Client: How does an antibody grip a patch of cysteine-bearing loops, where exposed backbone lies among aromatic side chains and arginines?

Consultant: It has to reconcile hydrogen bonding, nonpolar packing and charge in a small space. That is the problem posed by this rubrerythrin diiron-binding domain-containing protein from unclassified Nitrospirota. Every structure and binding outcome here is computed, with nothing measured.

Client: The target sequence is MRSGFAAILKTLNLNLDMEKNALRIYREFAEKVMDKGLKDFFVKLAKAESGHINALANVVRMINEKTFDVSFFCPVCGWRINFGKDPHVGDATRCRMCGVSFELTEENGDFNFKRIS

The starting Fv, numbered sequentially along each chain, is VH: DVQLQESGPSLVKPSQTLSLTCSVTGDSASSDFWSWIRKFPGNRLEYMGYVNASGKTYYNPSLKSRISITRDTSKNQYYLDLNSVTTEDTATYYCANPAKGYWGQGTLVTVSA VL: DIVLTQSPATLSVTPGNSVSLSCRASQSIKDELHWYQQKSHESPRLLIKFTSYRLSGIPSRFSGSGSGTDFTLSINSVETEDFGMYFCQQVESPPFTFGGGTKLEIK

Here is the predicted structure of the unmutated complex.
Amino acid sequence: MRSGFAAILKTLNLNLDMEKNALRIYREFAEKVMDKGLKDFFVKLAKAESGHINALANVVRMINEKTFDVSFFCPVCGWRINFGKDPHVGDATRCRMCGVSFELTEENGDFNFKRIS
Amino acid sequence: DVQLQESGPSLVKPSQTLSLTCSVTGDSASSDFWSWIRKFPGNRLEYMGYVNASGKTYYNPSLKSRISITRDTSKNQYYLDLNSVTTEDTATYYCANPAKGYWGQGTLVTVSA
Amino acid sequence: DIVLTQSPATLSVTPGNSVSLSCRASQSIKDELHWYQQKSHESPRLLIKFTSYRLSGIPSRFSGSGSGTDFTLSINSVETEDFGMYFCQQVESPPFTFGGGTKLEIK
């Protein structure tokens, strides 16, 4: 398997961006709407979205902190390849089963990898 | 996608060498690591060995150097040689990259006088 | 060699019911366990690798759990296509041994 956390992290970052956009929209509506009841409603929605943003950011931070290894499934043999905790782009590792070497890369804010041997 | 095909004799006499070929077509990345696995009558599976991307091999000690796994990467072919076979080597033989879920169809080899 | 003991040897079930298949290792293999399904005259089919990772294309009614020495394959609401043999394989230490299998059959 490719790293389950890499795929989860990409999805969580997408959701985080969507929540930030929703917050911006609700704040704009709250500023422009003349009816006090609707204005208060959009203020409450913005507050809820702020809470969601904080929760998602905390989960993303937990994943990015050294709590979890950054790992993938080897595309050659299917075994796990592990870059360890808190790796950096350019770090290399070797699949213990097939012996193929890989380098850690980054694409759109998510970890990825490439074969180097 | 990747396709694997075992080929070789279906009948081998005791004391002879069992030789099988695995032909791999499709994704070239999968040609770097291949295993041989056999299934005995009675549904017992045995991991026989592999050849990895660097050309290094692993052999199950139970086969006691009777086994040889080689490759020809220019042909995407992988070979199993099992020397000095007995009736106990009767099994269905598979080539596989098992952790990626790639298995050949299997070939039954019977060892009989 | 690491011995994997699968139980029960045969499990009879009516379609629609849920089952659990057991695989026990003679020593810790951490999470290094794969599950296969094999139907008559077919090659093994990898269902789950590293205890709990279900491969793409495998129905969600299949799930795996466990760690160390005790592992379980669960099938929620068994379907008629699920009957056949199930094998576990440890991949912690070569030789990568297989369990003796569990036959899942219709009751």

What does heavy D32->G do?

Consultant: Predicted affinity is essentially unchanged, so the start remains the reference. The aspartate in CDR-H1 packs on target V76 and forms a salt bridge with target R115. Glycine cannot make that bridge, which suggests it is dispensable, though this candidate's pose is uncertain.

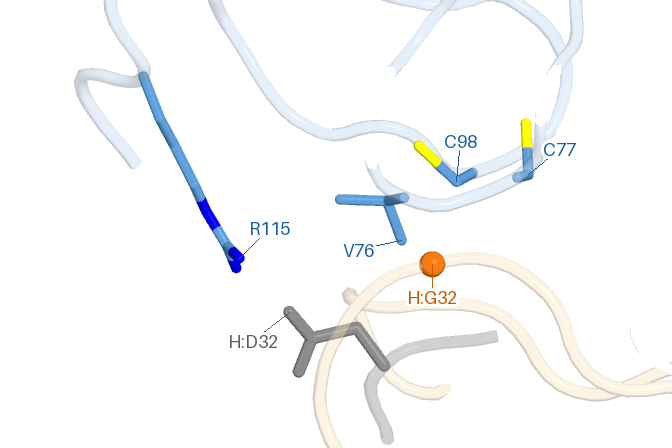
Heavy D32->G, laid onto the earlier pose near target V76, C77, C98 and R115, with old side chains gray, new ones orange and target residues blue. The close-ups each come from a single predicted structure, whose polar contacts are dashed; the discussion ignores those that don't recur across predictions.

Client: And heavy D32->R/light D31->Q/light E92->A?

Consultant: Predicted affinity falls. The aspartates pair with target R115 and R80 respectively, while light E92 grazes target R96. No reliable pose emerges, but removing acids and adding a positive charge plausibly suits these arginines poorly.

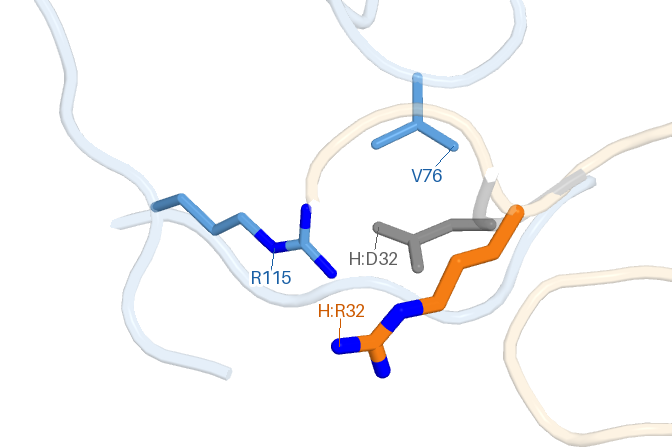
Heavy D32->R beside target V76 and R115.

Client: What about heavy A99->G, in CDR-H3?

Consultant: It is predicted to improve binding and becomes the reference. Alanine packs on target G78 and W79, whereas glycine only brushes them and C77. Hydrogen bonds appear from heavy Y50 to the target M97 backbone and from the light V91 backbone to target W79. Losing the methyl may let neighbouring residues settle closer.

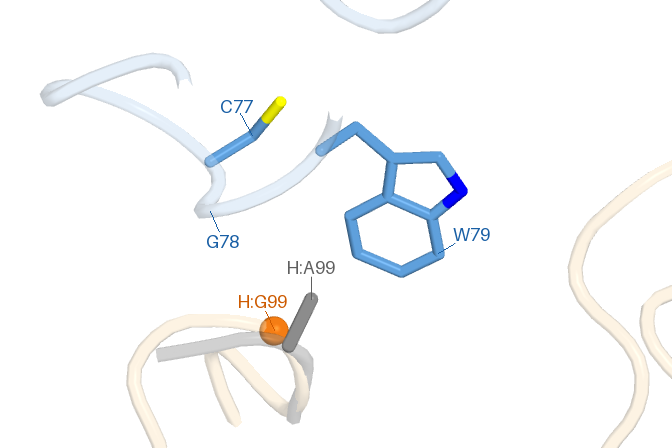
Heavy A99->G beside target C77, G78 and W79.

Client: How does heavy S54->Y fare?

Consultant: It is a poorer predicted binder, so serine stays. That CDR-H2 serine has no steady contact, while tyrosine packs on target G99 and V100 and hydrogen-bonds to the G99 backbone and S117. These added contacts do not explain the decline.

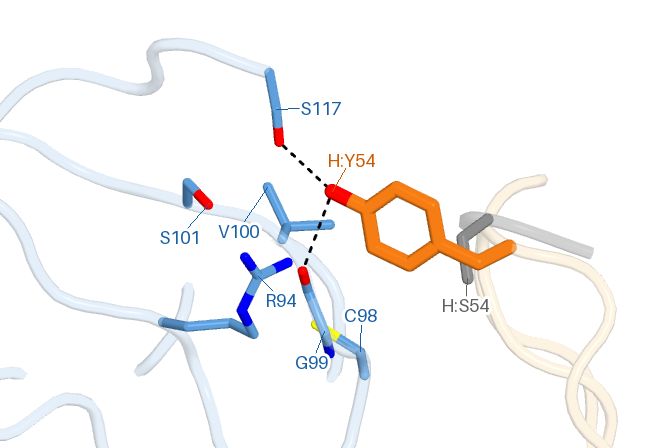
Heavy S54->Y among target R94, C98, G99, V100, S101 and S117.

Client: What happens with light D31->N/light Y53->H?

Consultant: Predicted affinity is lower, and the pose is unresolved. Asparagine lacks the charge that pairs with target R80, and histidine offers target F73 a smaller, more polar ring. Either could be responsible.

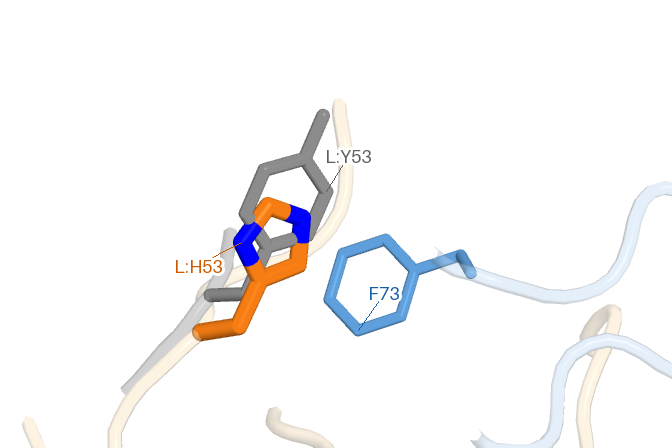
Light Y53->H beside target F73.

Client: And heavy F33->G/light K49->L/light Y53->F?

Consultant: The modelled interface deteriorates sharply, leaving no dependable pose. In the reference, heavy F33 covers target C77, M97 and C98. Both light residues pack on target F73, and the framework lysine also hydrogen-bonds to the target G78 backbone. Losing the heavy-chain ring or that bond seems likelier to matter than losing a hydroxyl.

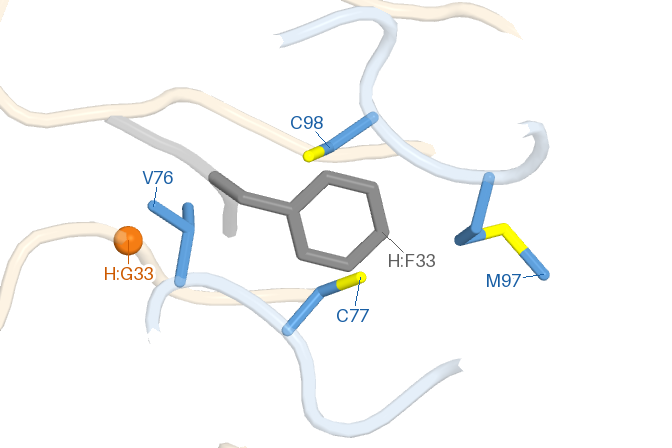
Heavy F33->G near target V76, C77, M97 and C98.

Client: What of heavy Y50->N/heavy G99->I?

Consultant: This pair is predicted to impair binding severely. Heavy Y50 packs on target M97 and bonds to its backbone, which the shorter asparagine may not reach. Isoleucine could also crowd target C77, G78 and W79. Without a trustworthy pose, both explanations are conjecture.

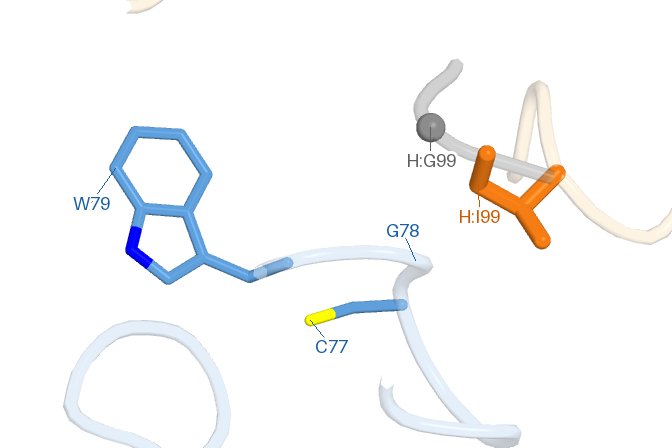
Heavy G99->I beside target C77, G78 and W79.

Client: Then heavy F33->N/heavy G99->S?

Consultant: Predicted affinity falls steeply, and the binder cannot be placed with confidence. A polar amide replaces the ring against the target's sulfur-bearing C77, M97 and C98. Serine adds bulk where even alanine fares worse than glycine, so both edits are suspect.

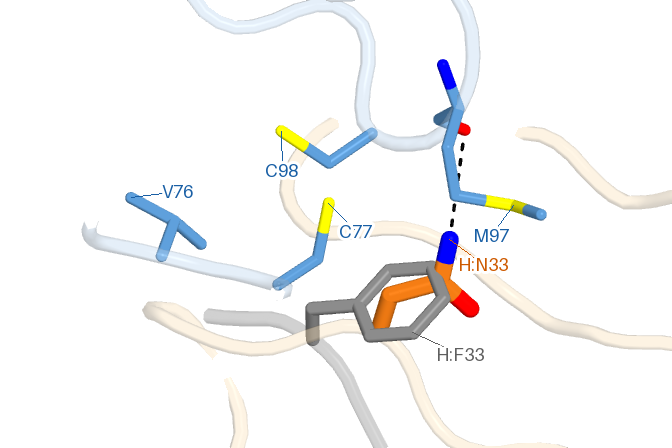
Heavy F33->N near target V76, C77, M97 and C98.

Client: What does heavy D32->G/heavy S54->Y give?

Consultant: Predicted affinity rises, and this becomes the reference. Glycine gives up the target R115 salt bridge and skims V76, C77 and C98, while tyrosine packs on target C98 and G99. Heavy F33 shifts from target C98 to W79, which light H34 now also meets. Heavy N52 trades its bond to the target C98 backbone for one to M97, and heavy Y50 loses its own there. Neither edit helps in its earlier solo candidate, so glycine may allow a shift that accommodates the tyrosine.

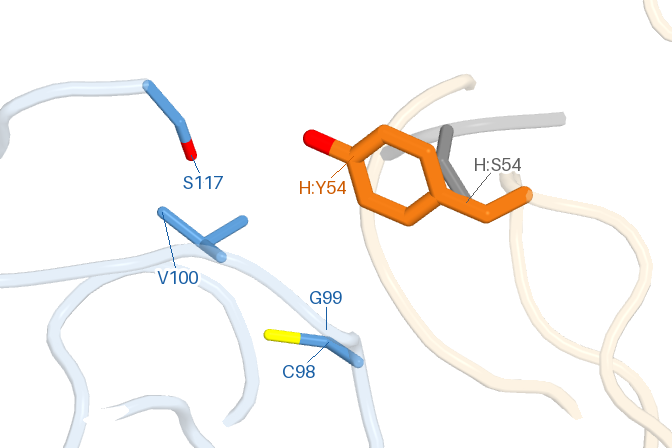
Heavy S54->Y beside target C98, G99, V100 and S117.

Client: How about heavy K56->D/heavy P98->L/heavy K100->Y?

Consultant: The modelled interface improves, and all three carry forward. Heavy K56 only grazes target R96, whereas aspartate forms a salt bridge with target R94. Leucine packs on target W79, which proline scarcely reaches. Tyrosine retains the lysine's packing on target C77 and G78 and its bond to the P75 backbone, adding one to the C74 backbone. Each could contribute, but none is isolated.

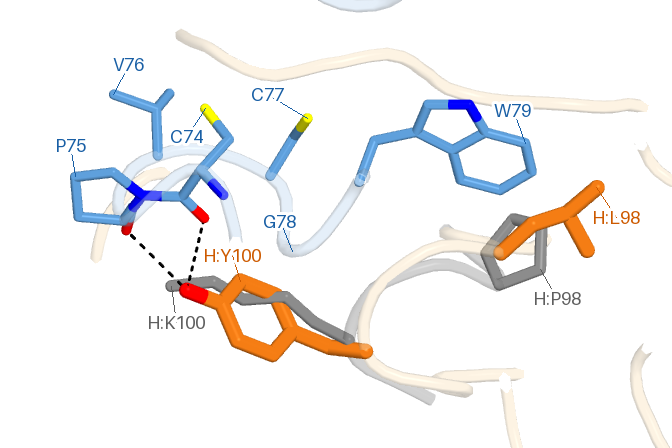
Heavy K100->Y/heavy P98->L along target C74, P75, V76, C77, G78 and W79.

Client: And heavy Y54->F/light F96->S?

Consultant: It is a much poorer predicted binder. Phenylalanine keeps the packing on target G99 and V100 but loses C98. In CDR-L3, serine abandons the contacts light F96 makes with target W79 and M97. I suspect that vacancy matters more, though the edits come together.

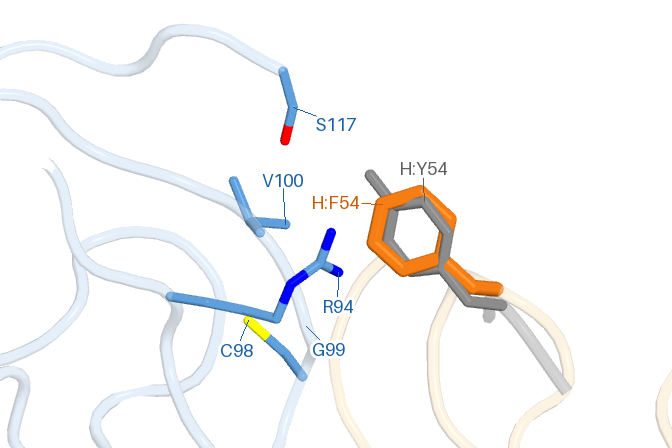
Heavy Y54->F among target R94, C98, G99, V100 and S117.

Client: What follows from heavy N52->I/heavy Y100->V?

Consultant: Predicted affinity is far lower. Asparagine bonds to the target M97 backbone and packs on C98, while isoleucine merely brushes M97. Valine loses the tyrosine's bonds to the target C74 and P75 backbone and hardly meets C77 and G78. Heavy Y54 also slips off target G99. Branched hydrocarbons seem ill suited to this exposed backbone.

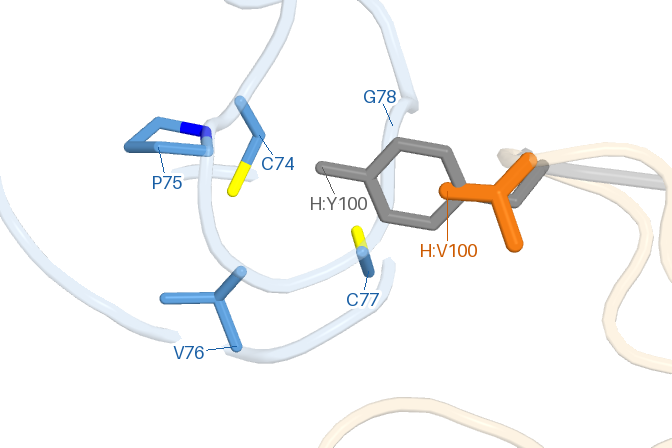
Heavy Y100->V along target C74, P75, V76, C77 and G78.

Client: What about light K49->I/light V91->M?

Consultant: These edits are predicted to impair binding greatly, and no credible pose results. Isoleucine cannot reproduce the lysine's bond to the target G78 backbone. Light V91 packs on target W79 and bonds through its backbone to target R96, and the longer methionine may not fit there.

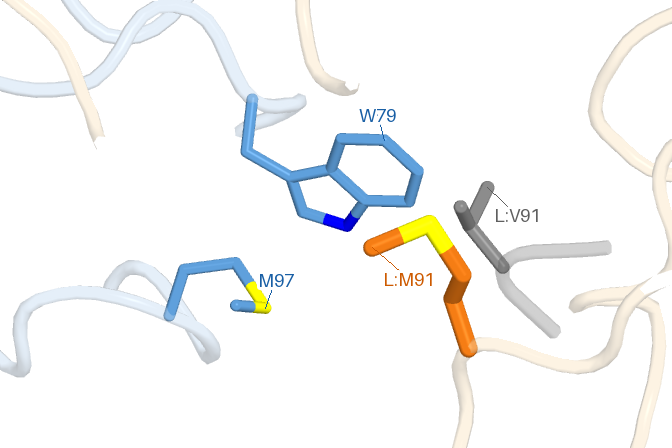
Light V91->M beside target W79 and M97.

Client: And heavy S31->I/heavy W34->V?

Consultant: This is a better predicted binder and takes over as the reference. Isoleucine skims target V76, as serine does, and now C77 too. Neither residue at heavy 34 steadily touches the target. However, heavy N52 gains a hydrogen bond to the target C98 backbone, and heavy N97 one to the C77 backbone. The benefit may be indirect, through a reshaped CDR-H1.

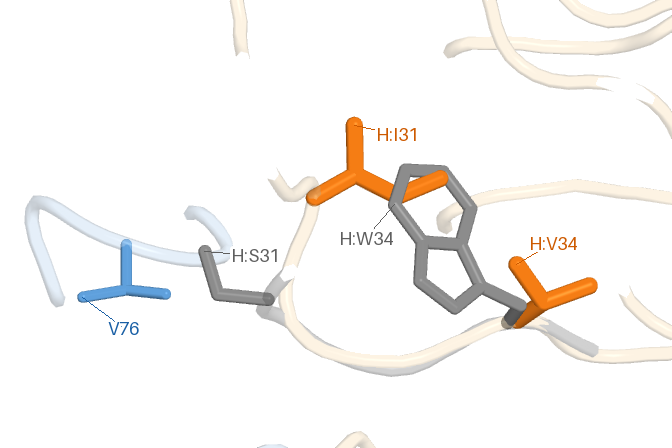
Heavy S31->I/heavy W34->V near target V76, with the old binder laid onto the new pose.

Client: How does heavy N97->I/light F50->D do?

Consultant: The modelled interface deteriorates markedly. Isoleucine forfeits the bond to the target C77 backbone. Light F50, in CDR-L2, spans target F73, W79 and R80, but aspartate retains only R80. Heavy N52 loses its bonds to the target backbone, and light H34 leaves target W79. An acid near an arginine apparently cannot offset all this.

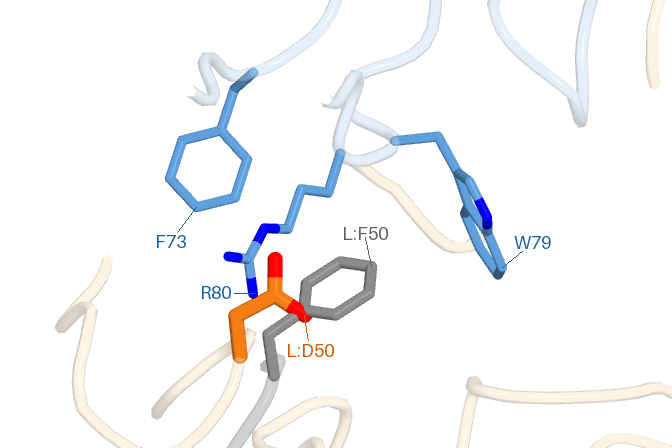
Light F50->D beside target F73, W79 and R80.

Client: What about heavy G32->P/light F96->R?

Consultant: Predicted affinity falls a long way. Proline loses glycine's faint contacts with target V76, C77 and C98. Arginine still packs on target M97 but not W79, and brings positive charge near target R96. Heavy N97 loses its bond to target C77, and heavy L98 leaves target W79. A stiffer loop, the missing ring or both could be responsible.

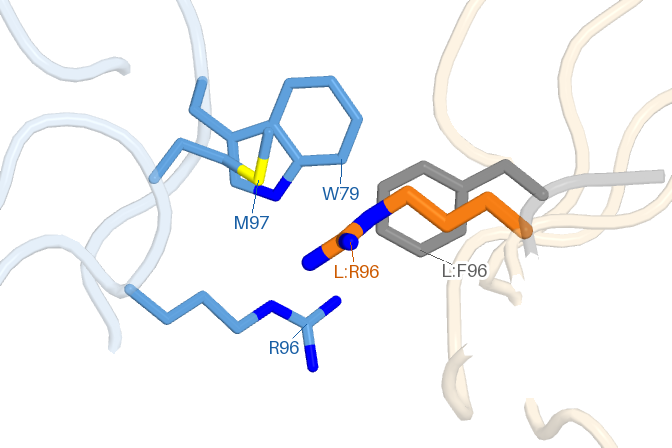
Light F96->R beside target W79, R96 and M97.

Client: Which design comes out best overall?

Consultant: The one carrying heavy S31->I/D32->G/W34->V/S54->Y/K56->D/P98->L/A99->G/K100->Y, with the light chain unchanged. Its predicted affinity is far higher than the start's, although the modelled interface is only moderately certain.

Its sequence is VH: DVQLQESGPSLVKPSQTLSLTCSVTGDSASIGFVSWIRKFPGNRLEYMGYVNAYGDTYYNPSLKSRISITRDTSKNQYYLDLNSVTTEDTATYYCANLGYGYWGQGTLVTVSA VL: DIVLTQSPATLSVTPGNSVSLSCRASQSIKDELHWYQQKSHESPRLLIKFTSYRLSGIPSRFSGSGSGTDFTLSINSVETEDFGMYFCQQVESPPFTFGGGTKLEIK

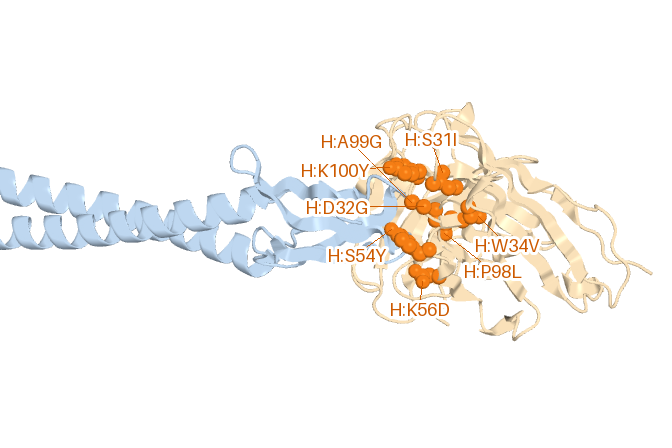
The whole final complex, with the target pale blue, the binder pale orange and side chains that differ from the start as orange spheres.

Client: So what does this target want from a binder?

Consultant: The predictions favor aromatic and nonpolar cover for target F73, W79 and M97, supplied by heavy F33, Y50 and L98 and light F50, Y53, V91 and F96. They favor hydrogen-bonding side chains facing the loop backbone: heavy N52, N97 and Y100, and light K49. Acids at heavy 56, light 31 and light 32 meet target R94, R80 and R96. Glycine suits heavy 99, and tyrosine at heavy 54 is favored only alongside glycine at heavy 32.

Avoid bulk at heavy 99, polar replacements for the central rings, and hydrocarbons in place of the backbone's hydrogen-bond partners. Most of these warnings rest on combined edits, so the pattern is firmer than the verdict on any single residue.